A nanobody against the chemotaxis protein CheW

The surface that this nanobody covers on CheW, a chemotaxis protein from Bacillota, is made of β-strands bordered by a helix and loops. It mixes hydrophobic side chains with charges of both signs.

Target sequence: MKRIVIFGLGSELYGMDIYELQEIIRMVEITRIPKAPSFIEGVINLRGKVIPIIDLKKKFGIVGDENSSERRIIVANIGEQKAGLIVDHVSEVTTVRDEDIEQPPAVLGLESRFISGLAKLGERIVILLKADEILNAMEKKELKNLSEEETNDEASQNI

Starting nanobody: QVQLQESGGGSVQPGGSLTLSCAASGYTLSFYYMGWFRQAPGKENEGVAAILWSDGSTTYADSVKGRFTISRDNAKDTVYLRMNSLKPEDTAIYYCASALDSELGERLVNYWGQGTQVTVSS

Folding the sequences together gives this model.
Amino acid sequence: MKRIVIFGLGSELYGMDIYELQEIIRMVEITRIPKAPSFIEGVINLRGKVIPIIDLKKKFGIVGDENSSERRIIVANIGEQKAGLIVDHVSEVTTVRDEDIEQPPAVLGLESRFISGLAKLGERIVILLKADEILNAMEKKELKNLSEEETNDEASQNI
Amino acid sequence: QVQLQESGGGSVQPGGSLTLSCAASGYTLSFYYMGWFRQAPGKENEGVAAILWSDGSTTYADSVKGRFTISRDNAKDTVYLRMNSLKPEDTAIYYCASALDSELGERLVNYWGQGTQVTVSS
Repeated sequence: MKRIVIFGLGSELYGMDIYELQEIIRMVEITRIPKAPSFIEGVINLRGKVIPIIDLKKKFGIVGDENSSERRIIVANIGEQKAGLIVDHVSEVTTVRDEDIEQPPAVLGLESRFISGLAKLGERIVILLKADEILNAMEKKELKNLSEEETNDEASQNI
Repeated sequence: QVQLQESGGGSVQPGGSLTLSCAASGYTLSFYYMGWFRQAPGKENEGVAAILWSDGSTTYADSVKGRFTISRDNAKDTVYLRMNSLKPEDTAIYYCASALDSELGERLVNYWGQGTQVTVSS
């Protein structure tokens, strides 16, 4: 049994284990960082912590409406750091039985290792993601460096 | 399996006070919001207050700001709602909830309690 949050990217539904995330927030103003890695939209200040922001549609190469009022930020654990993941909308939290999770088709290959399975929920197919696999090892290192730099410069003085 | 059990409901006169308790069991709360919702007769469910378990950050509905206080006791896995200056419009069934956001909407509620009645009348 696994509890997942279901969210949308483009025309598809995705899911993530709730143990991989901290909270979901509305879109807030994102502070852009000059020369940040291309997968980084910028940073936000979340209660005194600097959180790097990743647009999942851009990360996955998904084309879609960028200005939906239903967009949310999923604050998730990626490696040892927290990052915010922009998604098109968040639908619900639900439970998935292990027998309702199928292995992804082999044709997806190694470039889709962040997909842990396909959950069948009634008539819907939900693409299950592993948050820790969304970024490769180099990208995780870049994320850590950005978080440490912003914590020292912008957020650490609040307490 | 997560279990949420409310207590502390009852009847009071306008201007009175009550404190609700919600005891949680069955999972670690370090990653989630806990909160209170209420439903008055014939009304939609309304988020009242939420607290982030890990750092104690709070959110309140505008209708209760300054009158209600949410707090937590990590050692007892319990969340409290202290309700002061109660008004007749506060009459409702109050539900404890575990949620993934502080927006006070029910869409991202993980688990619900069974509810406890609060009645404010002369």

Every structure and every change in binding described here is computed, not measured. Residues are numbered sequentially along each chain, not by an antibody scheme. All swaps are in the nanobody, whose binding loops are CDR1, CDR2 and CDR3. Each variant is built on and compared with the incumbent, the best design up to that point, and its swaps are kept only if it takes over.

1. L108V shortens a CDR3 leucine that rests against the target's Ile24, Val90, Glu92 and Val93. The variant is predicted to bind worse, and the model cannot place it reliably. Valine is also hydrophobic, but probably lacks the reach to fill this space between strands.

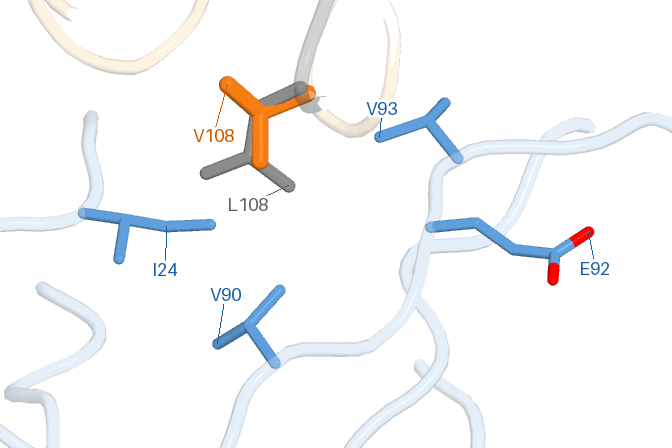
L108V among the target's Ile24, Val90, Glu92 and Val93, with the old side chain gray, the new one orange and target residues blue. In every panel, a dashed line is a polar contact in that particular model; the text counts only contacts that most of the models share.

2. E103Y replaces a CDR3 glutamate that lies against the target's Arg26 and forms a salt bridge with it. The ranking is about the same, so Glu103 stays. The tyrosine still touches Arg26, and contact between ring and arginine may make up for the lost charge pair.

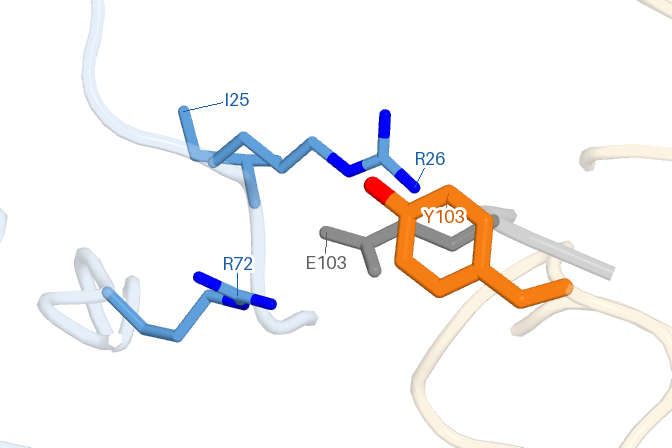
E103Y near the target's Ile25, Arg26 and Arg72.

3. Y32V and S54Q come together. In CDR1, Tyr32 only grazes the target's Ile18 and Tyr19, while Ser54 in CDR2 has no lasting partner. This variant is predicted to bind better and becomes the incumbent. Val32 settles against the target's Gln22 and Glu23, and the longer Gln54 hydrogen-bonds to its Arg47. The new contacts seem to outweigh those lost by the nanobody's Leu100 with Val5 and Tyr111 with Arg3, though neither swap can be credited alone.

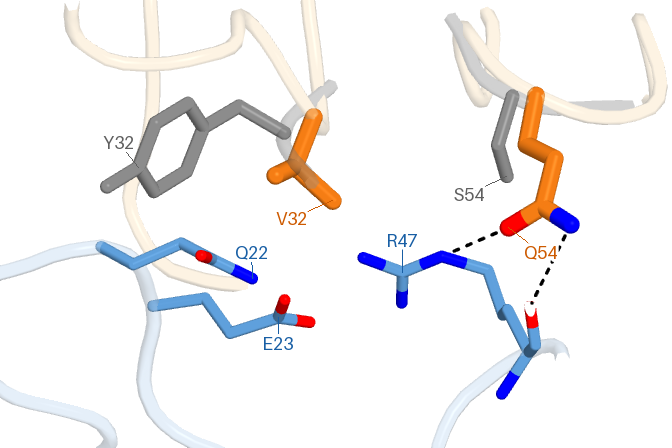
Y32V and S54Q with the target's Gln22, Glu23 and Arg47, the old binder laid onto the new pose.

4. V32F enlarges the side chain touching the target's Gln22 and Glu23, and Q54S removes the glutamine bonded to its Arg47. By the model, the result is less likely to bind. Phe32 meets the target's Ile18 instead, and Ser54 is again unpartnered. The nanobody regains its contacts with Val5 and Arg3, but its Arg107 loses a hydrogen bond to the target's Ser91 backbone. This partial return to the starting arrangement suggests that the previous gain depends on one or both of Val32 and Gln54.

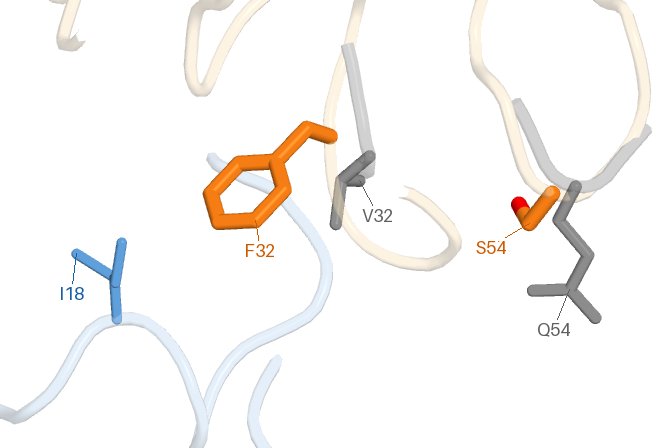
V32F and Q54S with the target's Ile18, the old binder laid onto the new pose.

5. Y27M alters a CDR1 tyrosine that brushes the target's Tyr19. L100G strips the side chain from a CDR3 leucine that lies against the target's Ile24 and shares a backbone hydrogen bond with it. The pair ranks far worse and yields no dependable structure. Glycine gives up hydrophobic contact and may loosen the bonded backbone, but the methionine could share the blame.

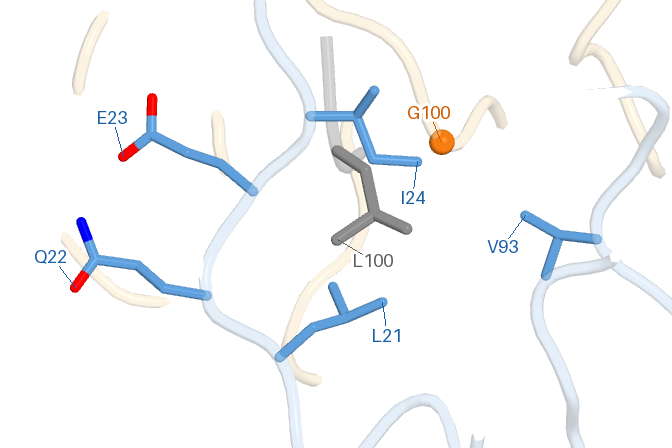
L100G beside the target's Leu21, Gln22, Glu23, Ile24 and Val93.

6. L29F puts a ring in place of a CDR1 leucine that leans on the target's Tyr19. Predicted binding is essentially unchanged, and the leucine is retained. Phe29 makes no persistent contact with CheW, which suggests that the leucine's contact was worth little.

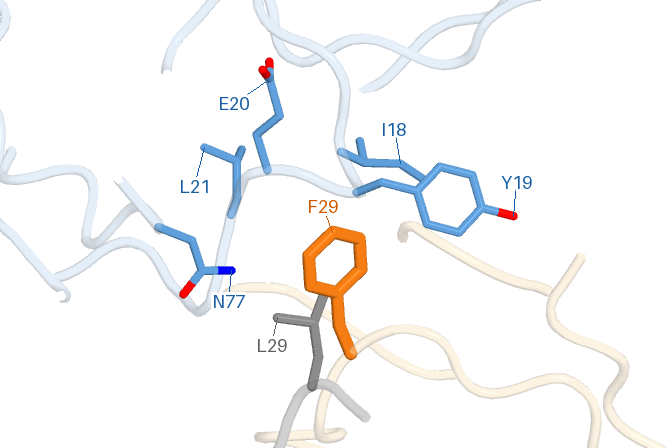
L29F near the target's Ile18, Tyr19, Glu20, Leu21 and Asn77.

7. Y27H changes the ring that skims the target's Tyr19. R107Y replaces a CDR3 arginine that hydrogen-bonds to the backbone of the target's Ser91 and pairs, backbone to backbone, with its Val93. The variant ranks worse, and its placement is uncertain. A rigid ring may be unable to copy the flexible arginine's bonding, although the effects of the swaps cannot be separated.

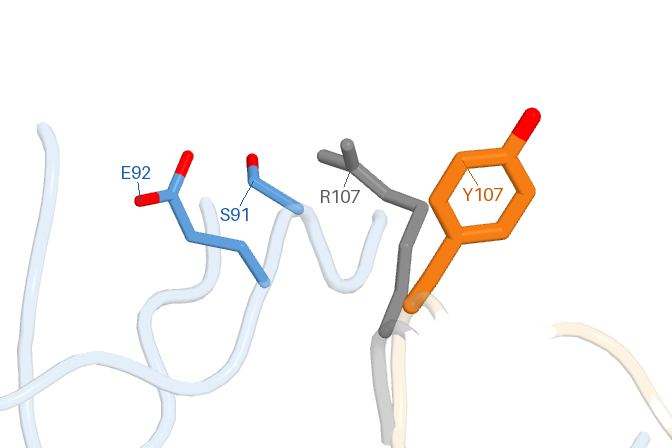
R107Y beside the target's Ser91 and Glu92.

8. L108I substitutes an isomer for the leucine lying against the target's Ile24 and Glu92. It is predicted to bind far worse, with no trustworthy pose. Since the size is unchanged, shape is the likely cause: isoleucine, like valine, branches right next to the backbone, whereas leucine branches farther out.

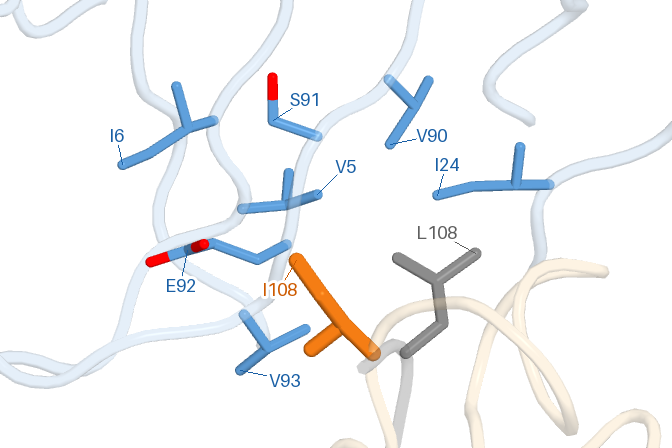
L108I among the target's Val5, Ile24, Val90, Glu92 and Val93, the variant laid onto the earlier design's pose.

9. D101Q lengthens and neutralizes a CDR3 aspartate that has only glancing contact with the target's Ile24. The model rates this variant less likely to bind. Gln101 just reaches the target's Ile24 and Arg72. Elsewhere, the nanobody's Phe31 gains contact with Gln22 and its Tyr111 with Arg3, while its Val32 parts from Glu23. These small shifts do not clearly explain the decline.

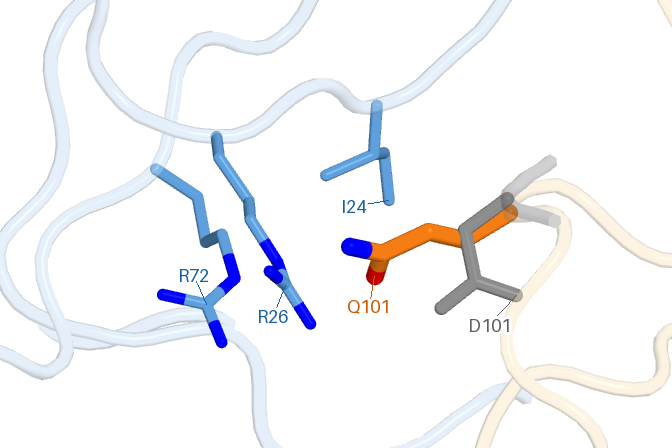
D101Q near the target's Ile24, Arg26 and Arg72.

10. Y111F removes the hydroxyl from a CDR3 tyrosine in loose contact with the target's Arg3, Ile18 and Tyr19. The variant ranks better and takes over as incumbent. Phe111 now sits firmly against Ile18 and Tyr19 in the target's helix. With no polar group to accommodate, the ring can probably nestle closer to this hydrophobic patch.

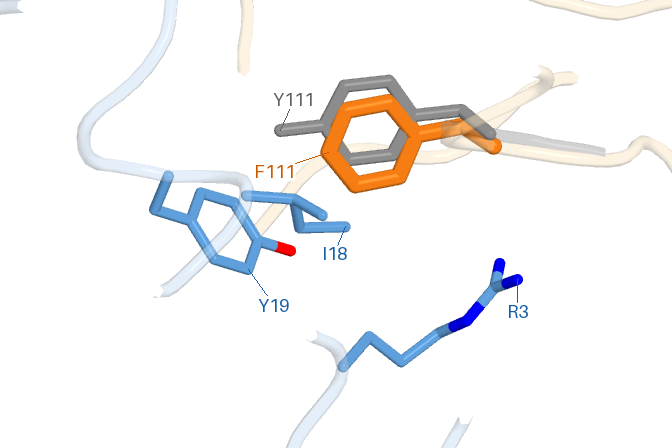
Y111F with the target's Arg3, Ile18 and Tyr19.

11. R107F replaces the arginine that now hydrogen-bonds to the backbone of the target's Val90, Ser91 and Val93 and lies along its Glu92. Predicted binding is far worse, and no reliable complex emerges. Phenylalanine's side chain cannot donate hydrogen bonds, so it likely leaves backbone carbonyls on this strand unsatisfied.

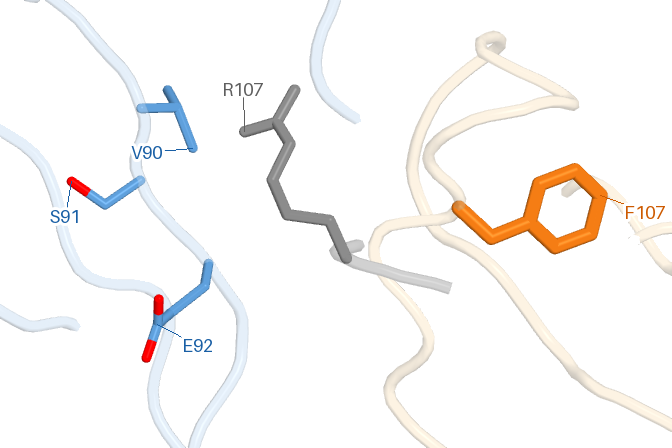
R107F by the target's Val90, Ser91 and Glu92, the variant laid onto the earlier design's pose.

12. L29A trims a leucine that now only skirts the target's Tyr19, Leu21 and Asn77, while D101T changes the aspartate at the edge of its Ile24. The variant ranks about level with the incumbent and is not kept. Ala29 has no regular contact, Thr101 still grazes Ile24, and the nanobody's Tyr27 comes to rest on Tyr19. Both positions appear peripheral, though opposing effects could cancel.

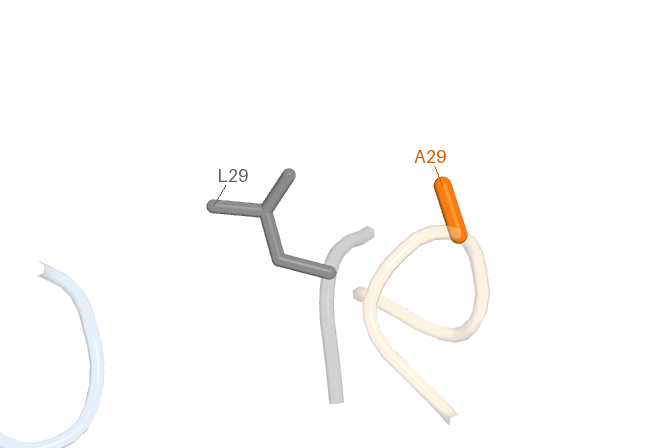
L29A, the old binder laid onto the new pose, with no target residue close enough to be drawn.

13. V32S makes a polar residue of the valine touching the target's Gln22 and Glu23, and L108V again shortens the leucine on its Ile24, Val90 and Glu92. This combination is far less likely to bind, by the model, and has no well-defined pose. L108V was unfavorable by itself in an earlier design, so the serine's share is unknown.

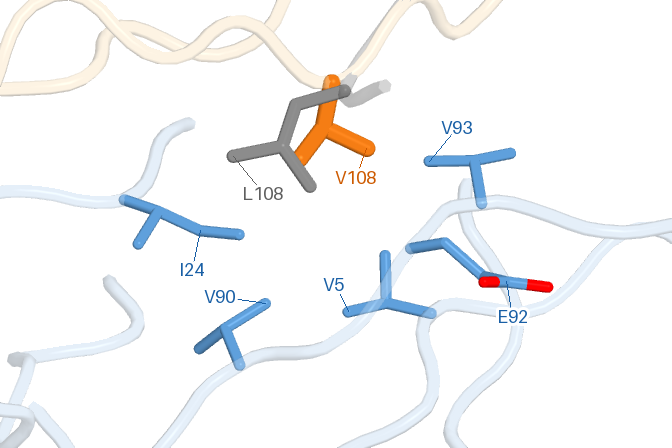
L108V among the target's Val5, Ile24, Val90, Glu92 and Val93, the variant laid onto the earlier design's pose.

14. E103W and L108Y install large rings in place of the glutamate paired with the target's Arg26 and the leucine on its Ile24, Val90 and Glu92. The variant ranks far worse and cannot be positioned with confidence. Position 103 has already tolerated a ring, so crowding at 108 is the likelier cause, though tryptophan may contribute.

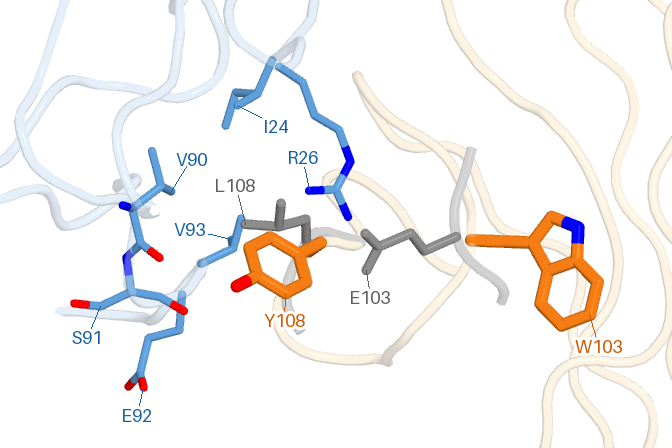
L108Y and E103W with the target's Ile24, Arg26 and Val90 to Val93, the variant laid onto the earlier design's pose.

15. R107H offers a shorter polar side chain in place of the arginine that runs along the target's strand from Val90 to Val93. It is predicted to bind far worse. His107 keeps the backbone pairing with Val93 but loses the hydrogen bonds to Val90 and Ser91, and neither it nor the nanobody's Leu108 holds contact with Glu92. Backbone pairing alone seems insufficient without arginine's reach and its hydrogen-bonding guanidinium group.

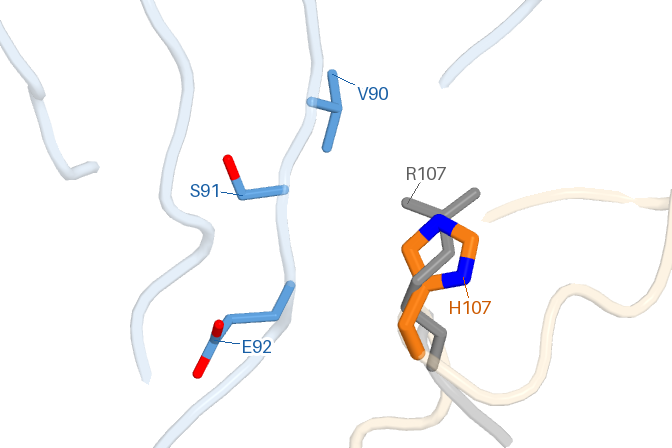
R107H beside the target's Val90, Ser91 and Glu92.

16. N110K changes a CDR3 asparagine that touches the target's Ile18 and hydrogen-bonds through its backbone to the target's Arg3. The variant is predicted to bind far better and becomes the incumbent. Lys110 makes the same contacts, so they do not explain the gain. Its longer hydrocarbon stem may suit Ile18, or its charge may complement this acidic protein, but both ideas are conjecture.

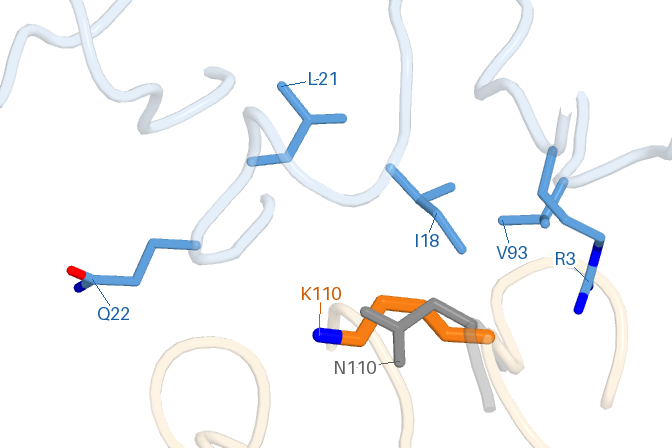
N110K with the target's Arg3, Ile18, Leu21, Gln22 and Val93.

17. L108G removes the side chain that lies against the target's Ile24, Val90 and Glu92. The ranking is far worse. The nanobody adopts a different pose, in which Gly108 merely brushes the target's Tyr19. The move suggests that the leucine helps anchor the whole binding arrangement.

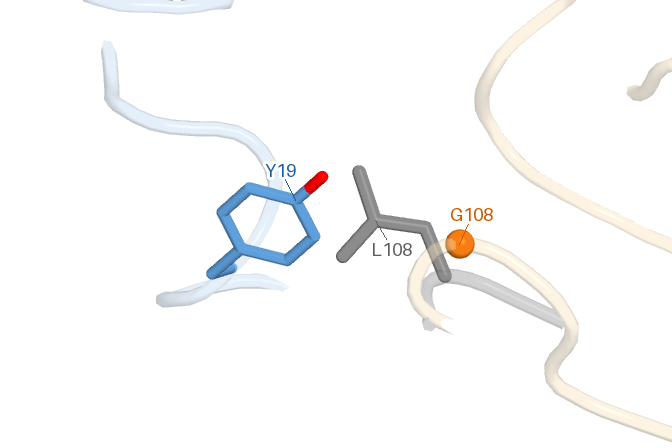
L108G with the target's Tyr19, the old binder laid onto the new pose.

18. L52Y enlarges a CDR2 leucine resting on the target's Arg47, while L108I again rebranches the leucine on its Ile24, Val90 and Glu92. The model finds this variant far less likely to bind and gives it no secure placement. L108I alone caused a large drop earlier and could account for this one, leaving the tyrosine's effect unresolved.

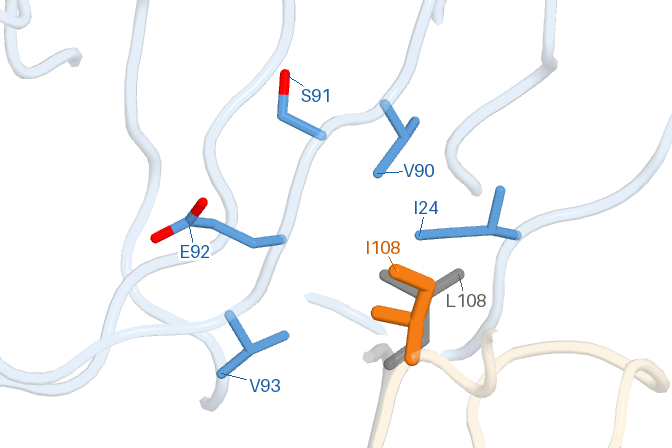
L108I among the target's Ile24, Val90, Ser91, Glu92 and Val93.

The best design overall is variant 16, which carries Y32V, S54Q, N110K and Y111F. It ranks far better than the start, and its interface is modelled with confidence.

Final nanobody: QVQLQESGGGSVQPGGSLTLSCAASGYTLSFVYMGWFRQAPGKENEGVAAILWQDGSTTYADSVKGRFTISRDNAKDTVYLRMNSLKPEDTAIYYCASALDSELGERLVKFWGQGTQVTVSS

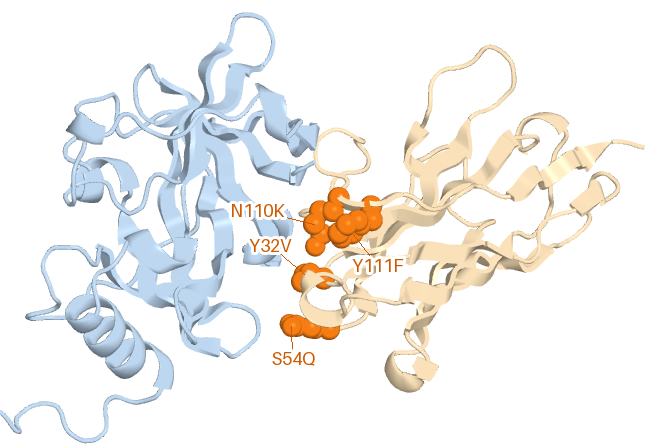
The whole final complex, with the target pale blue, the binder pale orange and side chains that differ from the start as orange spheres.

The predictions favor a binder whose CDR3 fits closely to the target's strands. Position 108 calls for leucine against the target's Ile24, Val90 and Glu92, since every variant with a smaller, β-branched or aromatic residue there ranks worse. Position 107 calls for arginine to hydrogen-bond to the backbone of Val90 and Ser91, despite the like charge of the target's nearby Arg72, and rings there are best avoided. The nanobody's Leu100, with its hydrophobic and backbone contacts to Ile24, also appears worth keeping, although it is never changed alone.

At the target's Ile18 and Tyr19, the model prefers phenylalanine to tyrosine at 111, and strongly prefers lysine to asparagine at 110. It favors, as a pair, a compact valine at 32 against the target's Gln22 and Glu23 and a glutamine at 54 long enough to reach its Arg47. The nanobody's Tyr33 and Leu52 also meet Glu23 and Arg47 respectively, but neither is tested alone. Positions 29 and 103 appear more forgiving, while 101 gains nothing from the swaps tried and is better left without glutamine.